Editing a minibinder against a CoA-binding protein

The binder covers a surface of helices, strands and loops on a CoA-binding protein from Lentisphaerota, where nonpolar side chains lie among charged ones. Every structure here is computed, and every binding outcome is inferred from those structures rather than measured.

The target, possibly one domain of a larger protein: MNAGKNSNIVVLGASNKPEKYSYMAVDMLKSHGFNVIPVHPSGISVCNLDTKRSLLEINASIDTLSIYVNSSLSSRESEAILKLNPRRIIFNPGTENPSLENICSQKGIEVIHACTLVLLRTSSF

The starting binder, a helical design of 84 residues: GESEAEEFFKNMSPEGKKDFIEQVKNFIKYVKRRLKEGKDSERERRLRKAHLKYFLEMAKMAKKFKPSSEVDEIIKELEKLLSQ

The predicted pose of the binder on its target:
Amino acid sequence: MNAGKNSNIVVLGASNKPEKYSYMAVDMLKSHGFNVIPVHPSGISVCNLDTKRSLLEINASIDTLSIYVNSSLSSRESEAILKLNPRRIIFNPGTENPSLENICSQKGIEVIHACTLVLLRTSSF
Amino acid sequence: GESEAEEFFKNMSPEGKKDFIEQVKNFIKYVKRRLKEGKDSERERRLRKAHLKYFLEMAKMAKKFKPSSEVDEIIKELEKLLSQ
């Protein structure tokens, strides 16, 4: 199910490098009117947004969690992801994590394998 | 649209091209794995096909402005997957 306008969207692994897909995702989500929360341990601002260092710093209800970290890193985040309890989680290309995907699905989180930018550019986000 | 894609690829850095190619290759690898497993729902197949079509159009744009053998390779792979 698509995200509503003004929904809270978390980007895990948000890069401050403009050539990275996670940067472009933050930029495009922001331009589409979503409330974007970039997350990266560096805490470096992305697209003039305050970056959270950890998922645990987020106190908002989250519609979508977009994953841009590898499976080793997302496995370490498993408990924080479940606590965050997003309505849906998007595993972008190269971020597949079958164990985490199964756990999320069992908890009623919608699991999607997609490129966030493609979803946005095709009005399917 | 098309003008947004053209502007993106005209201004794309070598690092941006590498990241684009890597993302497409990762998606191709994912698609090949799912096709081998043969358990996707109709919704998953439609979403996958839409992504393949989108990436093919973007790869053709990359070829137009930033040609390379790597771009040619991913175009061939995308076309092969879409023909199945």

All edits are to the binder, and target residues are marked as such. Each variant is made from, and compared with, the best design so far.

Q: In helix 1, Phe8 packs on target Met24; in helix 2, Phe20 grazes target Tyr21. How would p.Phe8Ile with p.Phe20Asn change the predicted interaction?

A: It would weaken it greatly, and the starting design stays. Ile8 only brushes target Arg121, while Asn20 packs on and hydrogen-bonds to target Tyr21. Removing both rings may cost more packing than that bond repays.

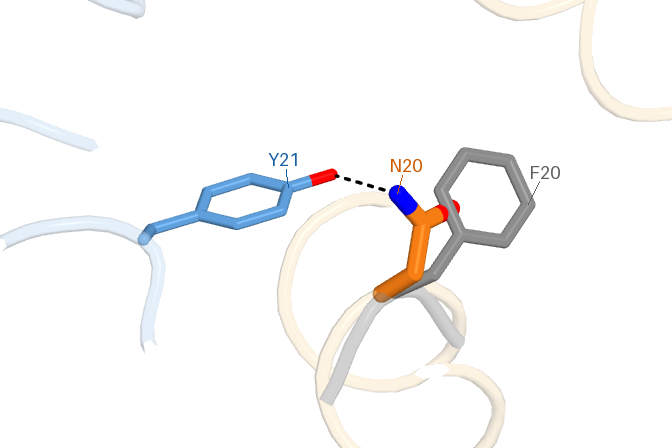
The p.Phe20Asn edit beside target Tyr21, with the old side chain gray, the new one orange and target residues blue. Throughout, dashed lines are the polar contacts of just the one model drawn; the text goes by what most predictions agree on, which may be fewer bonds.

Q: Glu15 in helix 2 sits near the like-charged target Glu19, and Arg43 in helix 3 forms a salt bridge with target Glu110. Would p.Glu15Ser with p.Arg43His strengthen the modelled grip?

A: No, it weakens the modelled grip, so both are dropped. Neither new residue keeps a steady target contact. Losing the salt bridge plausibly outweighs any relief from repulsion.

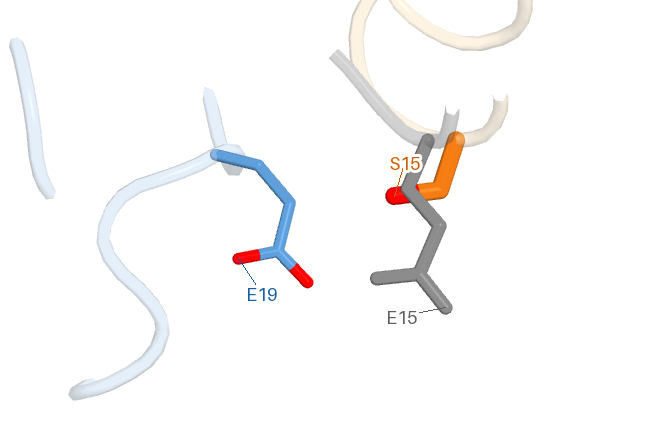
The p.Glu15Ser edit beside target Glu19.

Q: In helix 3, Leu47 lightly touches target Ile112, His113, Ala114 and Leu119, and Phe55 packs on target Cys115 and Val118. Is p.Leu47Ala with p.Phe55Leu a predicted gain in affinity?

A: No, predicted affinity falls sharply, and the pair is discarded. The binder cannot be placed reliably. Both edits shrink nonpolar side chains and may leave gaps, but their effects cannot be separated.

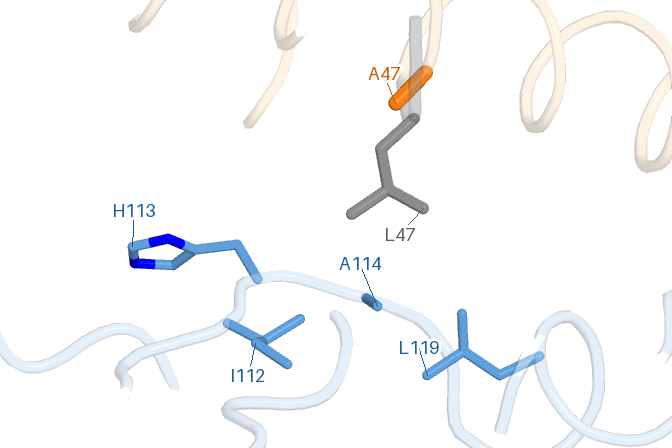
The p.Leu47Ala edit, overlaid on the earlier design's pose, with target Ile112, His113, Ala114 and Leu119.

Q: Phe8 rests on target Met24, and Phe55 on target Cys115 and Val118. Up, down or flat: how does p.Phe8Tyr with p.Phe55Leu affect predicted binding?

A: Far down, and neither edit is kept. Again no dependable pose emerges. Leu55 is common to this variant and the previous one, which casts suspicion on the loss of that ring.

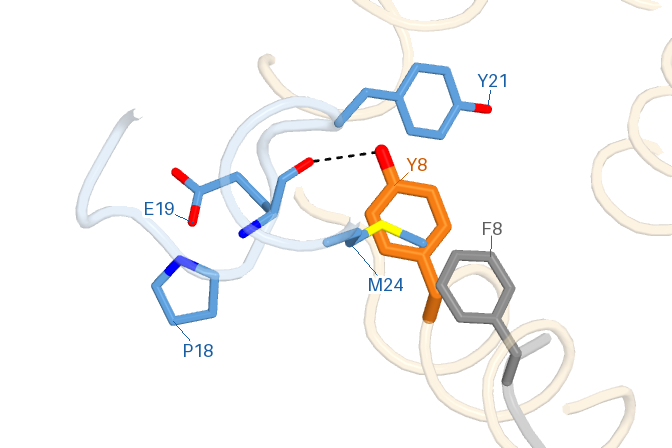
The p.Phe8Tyr edit with target Pro18, Glu19, Tyr21 and Met24.

Q: Tyr30 in helix 2 packs on target Glu96 and His113. How would p.Tyr30Phe change the predicted interaction?

A: It would strengthen it, and this becomes the best design so far. Phe30 keeps the same partners, and binder Arg48 gains a hydrogen bond to the backbone of target His113. The ring may settle better without a hydroxyl that is costly to shield from water.

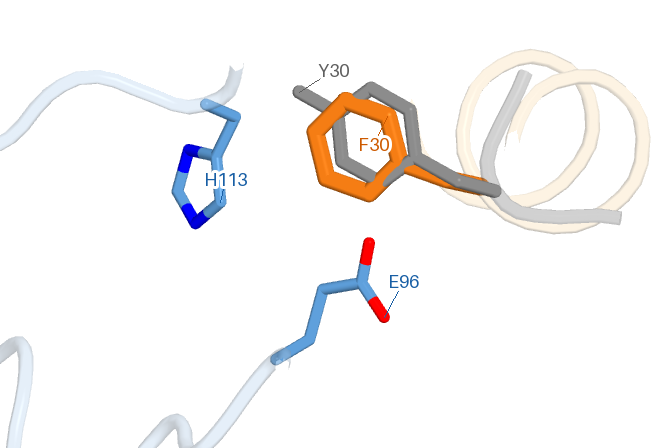
The p.Tyr30Phe edit with target Glu96 and His113.

Q: Ala62 in helix 3 has no lasting contact with the target. Would p.Ala62Leu strengthen the modelled grip?

A: No, modelled binding stays roughly where it was, and Ala62 remains. Leucine makes no steady contact either, so its extra bulk probably has no target surface to cover.

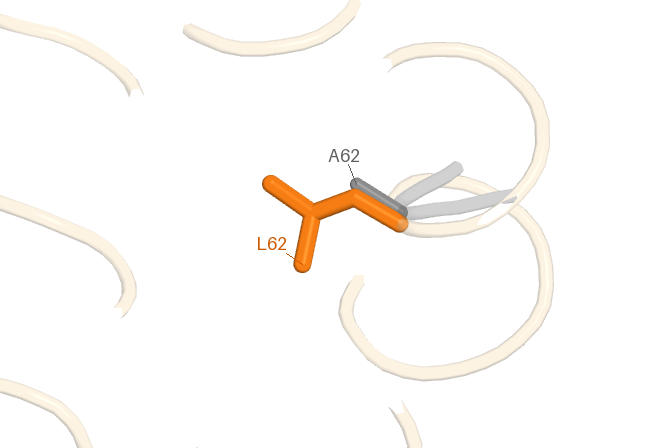
The p.Ala62Leu edit, with no target residue near enough to draw.

Q: Phe8 packs on target Met24. Is p.Phe8Glu a predicted gain in affinity?

A: No, predicted affinity is about unchanged, and Phe8 stays. Glu8 forms a salt bridge with target Arg121, while binder Gln23 loses its packing on target Pro93. The changes may cancel, or position 8 may simply matter little.

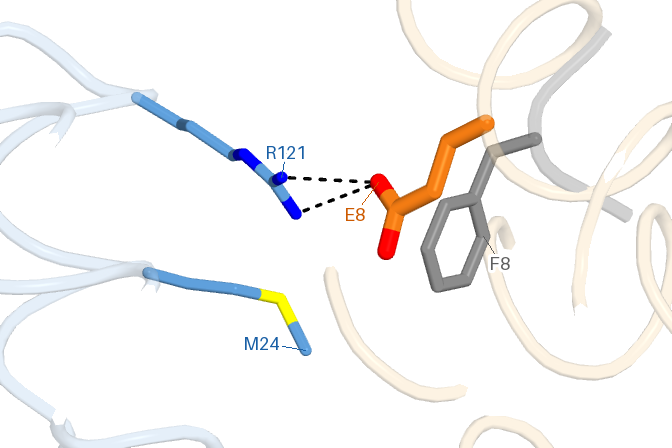
The p.Phe8Glu edit with target Met24 and Arg121.

Q: Asn26 in helix 2 packs on target Pro93 and Gly94. His51 in helix 3 packs on target Ala114, Cys115, Val118 and Leu119 and hydrogen-bonds to that cysteine's backbone. Up, down or flat: how does p.Asn26Leu with p.His51Leu affect predicted binding?

A: Steeply down, and both are left behind. The pose becomes uncertain. Leucine's side chain cannot supply the histidine's hydrogen bond, though either edit could be responsible.

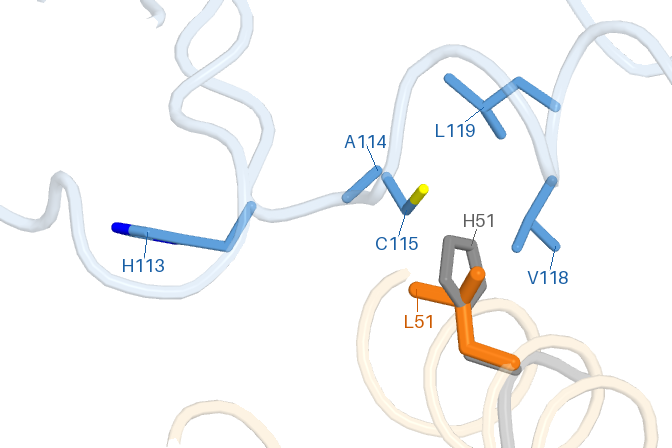
The p.His51Leu edit, overlaid on the earlier design's pose, with target His113, Ala114, Cys115, Val118 and Leu119.

Q: Arg33 in helix 2 skims target Glu96, and Arg48 in helix 3 hydrogen-bonds to the backbone of target His113. How would p.Arg33Lys with p.Arg48Asn change the predicted interaction?

A: It likely wouldn't change it, and both arginines stay. Neither replacement holds a target contact. The Arg48 bond therefore looks dispensable, and is unlikely to be the whole reason Phe30 helps.

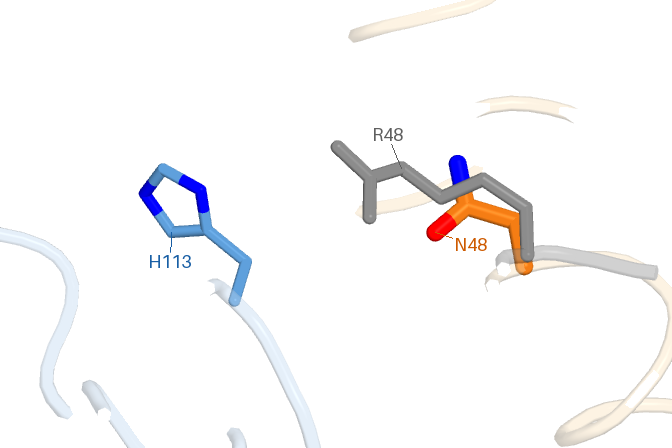
The p.Arg48Asn edit beside target His113.

Q: His51 lies against target Ala114, Cys115, Val118 and Leu119, with a hydrogen bond to the cysteine's backbone. Would p.His51Asp strengthen the modelled grip?

A: No, the modelled grip is much weaker, so His51 stays. Asp51 still hydrogen-bonds there but packs only on target Cys115. The binder shifts: Phe55 meets target Pro93, while Gln23 and Asn26 lose their packing on that loop. A hydrogen bond alone seems insufficient, and a short, charged side chain probably suits this nonpolar patch poorly.

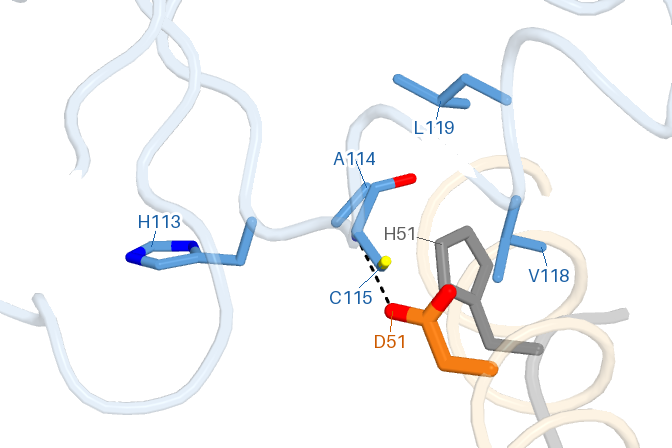
The p.His51Asp edit with target His113, Ala114, Cys115, Val118 and Leu119.

Q: Asn26 packs on target Pro93 and Gly94. Tyr54 in helix 3 packs on target Val118 and Arg121, hydrogen-bonding to the latter. Is p.Asn26Asp with p.Tyr54Gly a predicted gain in affinity?

A: No, predicted affinity drops heavily, and the pair is set aside. Asp26 keeps its partners, but Gly54 scarcely reaches target Val118. Binder Phe55 and Met58 pick up target Pro93 and Arg121 respectively, and the Arg48 bond disappears. Glycine removes a ring and may loosen the helix, although the added charge at 26 could also hurt.

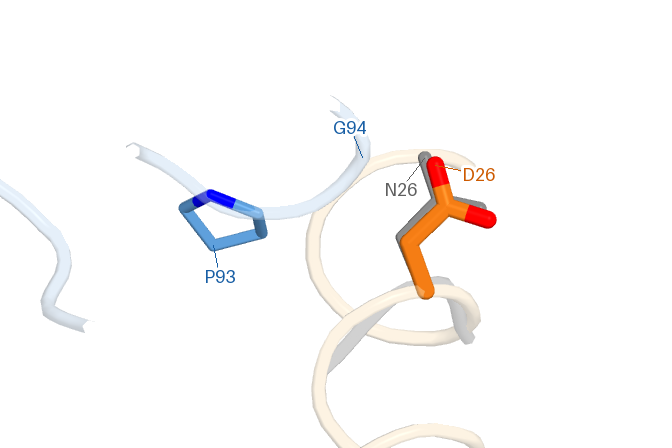
The p.Asn26Asp edit with target Pro93 and Gly94.

Q: Phe55 covers target Cys115 and Val118. Up, down or flat: how does p.Phe55Gly affect predicted binding?

A: Far down, so Phe55 is retained. Gly55 makes no steady contact and the pose shifts. Binder Phe27 moves onto the vacated residues and Gln23 bonds to the backbone of target Tyr21, while packing on target Pro93 and Glu96 is reduced. The ring at 55 appears to anchor the whole arrangement.

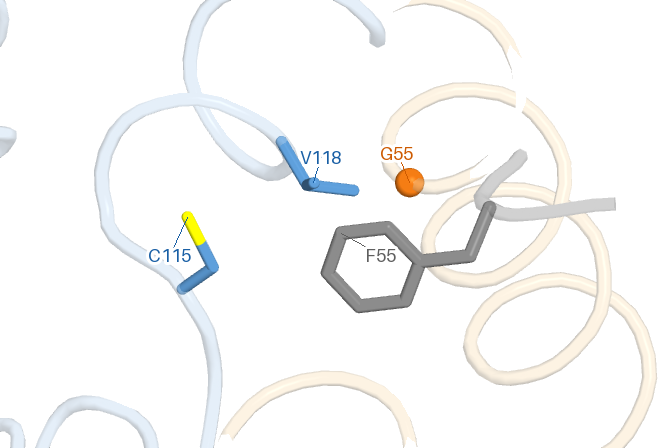
The p.Phe55Gly edit with target Cys115 and Val118.

Q: Phe8 touches target Met24, while Tyr54 packs on target Val118 and Arg121 and hydrogen-bonds to the arginine. How would p.Phe8Val with p.Tyr54His change the predicted interaction?

A: It would leave it about the same, and neither is adopted. Val8 has no steady contact, and binder Gln23 slips off target Pro93. His54 keeps the packing without the hydrogen bond, suggesting that a ring matters more here than a hydroxyl.

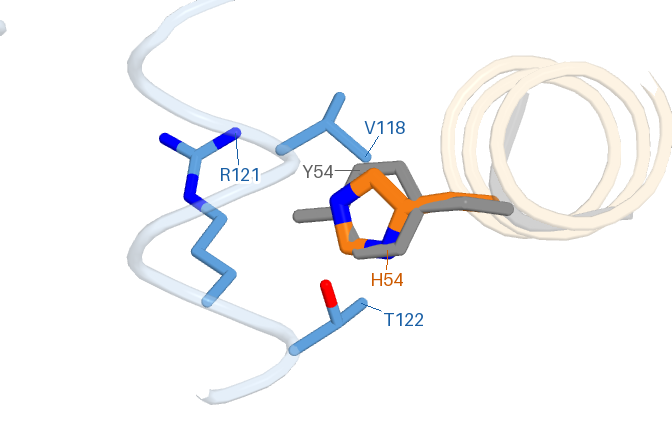
The p.Tyr54His edit with target Val118, Arg121 and Thr122.

Q: In the best design so far, Glu15 forms a salt bridge with target Lys20, and Phe55 packs on target Cys115 and Val118. Would p.Glu15Arg with p.Phe55His strengthen the modelled grip?

A: No, it greatly weakens the modelled grip, and both are dropped. No trustworthy pose is found. The charge reversal may repel the lysine, and histidine may be too polar for the patch beneath position 55.

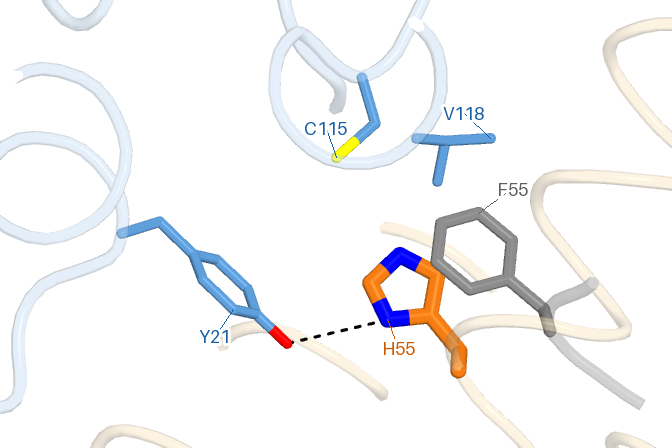
The p.Phe55His edit with target Tyr21, Cys115 and Val118.

Q: Arg34 in helix 2 hydrogen-bonds to target His113. Is p.Arg34Leu a predicted gain in affinity?

A: No, it reduces predicted affinity, and Arg34 stays. Leu34 makes no steady contact, and binder Arg48 also lets go of the same histidine's backbone. Arginine's reach and polar tip probably help secure this part of the interface.

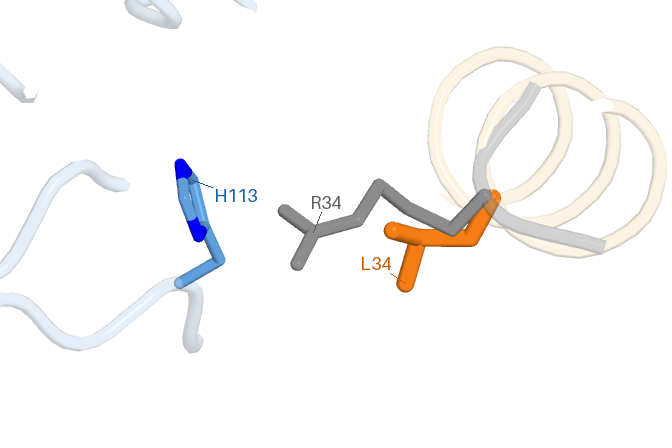
The p.Arg34Leu edit beside target His113.

Q: Glu15 pairs with target Lys20, and Arg48 bonds to the backbone of target His113. Up, down or flat: how does p.Glu15Arg with p.Arg48Phe affect predicted binding?

A: Sharply down, and neither is carried forward. Arg15 sits near the like-charged target Lys17, and Phe48 only grazes target His113. Since the Arg48 bond seemed dispensable earlier, repulsion is a plausible cause, though phenylalanine's bulk may contribute.

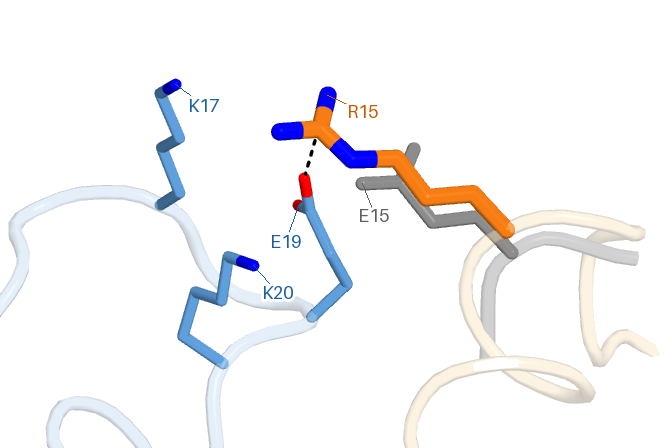
The p.Glu15Arg edit with target Lys17, Glu19 and Lys20.

Q: In helix 2, Phe27 packs on target Pro93, and Phe30 on target Glu96 and His113. How would p.Phe27Met with p.Phe30Ile change the predicted interaction?

A: It would weaken it greatly, so both rings stay. The new residues keep the same partners, and the Arg48 bond is lost. These contacts hardly explain so large a fall; flat rings may simply fit more closely.

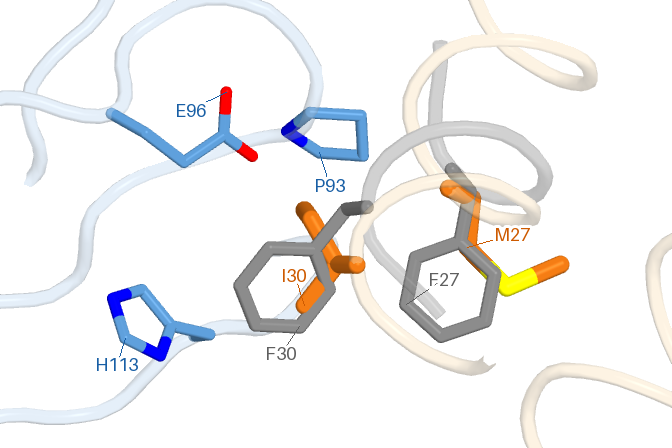
The p.Phe30Ile and p.Phe27Met edits with target Pro93, Glu96 and His113.

Q: Asp19 in helix 2 forms a salt bridge with target Lys20 and packs on target Tyr21. Ala50 in helix 3 has no steady target contact. Would p.Asp19Ser with p.Ala50Leu strengthen the modelled grip?

A: Yes, it strengthens modelled binding, and both edits join the best design so far. Ser19 trades the salt bridge for a hydrogen bond to the backbone of target Glu19, still packing on target Tyr21. Leu50 reaches target Thr122, while binder His51 loses touch with target Leu119. Either the backbone bond or the added nonpolar packing could account for the gain.

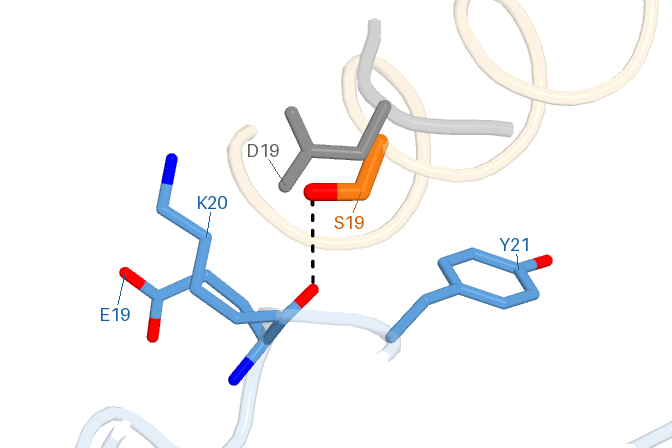
The p.Asp19Ser edit with target Glu19, Lys20 and Tyr21.

Q: Binder Ser19 bonds to the backbone of target Glu19 and packs on target Tyr21. Is p.Ser19Glu a predicted gain in affinity?

A: No, predicted affinity is essentially unchanged, and Ser19 remains. The glutamate packs on target Glu19, Lys20 and Tyr21 and restores a salt bridge to the lysine, while the Arg48 bond disappears. This tolerance hints that Leu50 drives the previous gain, but that edit is never tested alone.

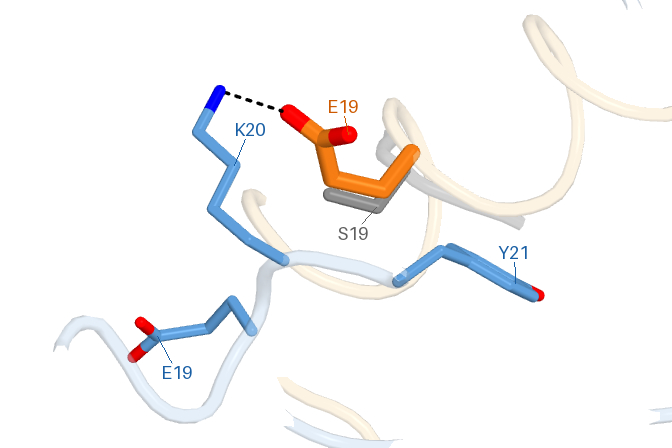
The p.Ser19Glu edit with target Glu19, Lys20 and Tyr21.

The best design overall carries p.Tyr30Phe, p.Asp19Ser and p.Ala50Leu. It is predicted to bind far better than the start, with a confidently modelled interface.

Its sequence: GESEAEEFFKNMSPEGKKSFIEQVKNFIKFVKRRLKEGKDSERERRLRKLHLKYFLEMAKMAKKFKPSSEVDEIIKELEKLLSQ

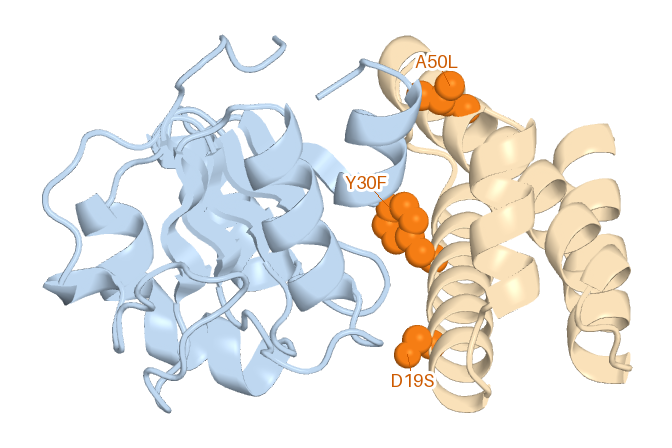
The final complex, with the target pale blue, the binder pale orange and side chains that differ from the start as orange spheres.

The predictions favor a binder whose helix 3 covers target Ala114, Cys115 and Val118. Phe55 supplies a large nonpolar ring, and His51 combines packing with a backbone hydrogen bond. Position 54 appears to want a ring, tyrosine or histidine, against target Val118 and Arg121, and Leu50 extends the cover to target Thr122.

On helix 2, they favor phenylalanine over tyrosine at 30, against target Glu96 and His113, and Arg34 bonding to that histidine. Evidence from paired edits also supports keeping Asn26 and Phe27 on the target's Pro93 loop, and helix 3's Arg43 opposite target Glu110. Position 19 accepts serine or glutamate, and positions 8, 33, 48 and 62 tolerate at least some change.

The predictions argue against shrinking Phe55, putting aspartate at 51 or replacing Arg34 with leucine. Less certainly, they discourage glycine at 54, arginine at 15 near target Lys17 and Lys20, and giving up the rings at 20, 27 and 30.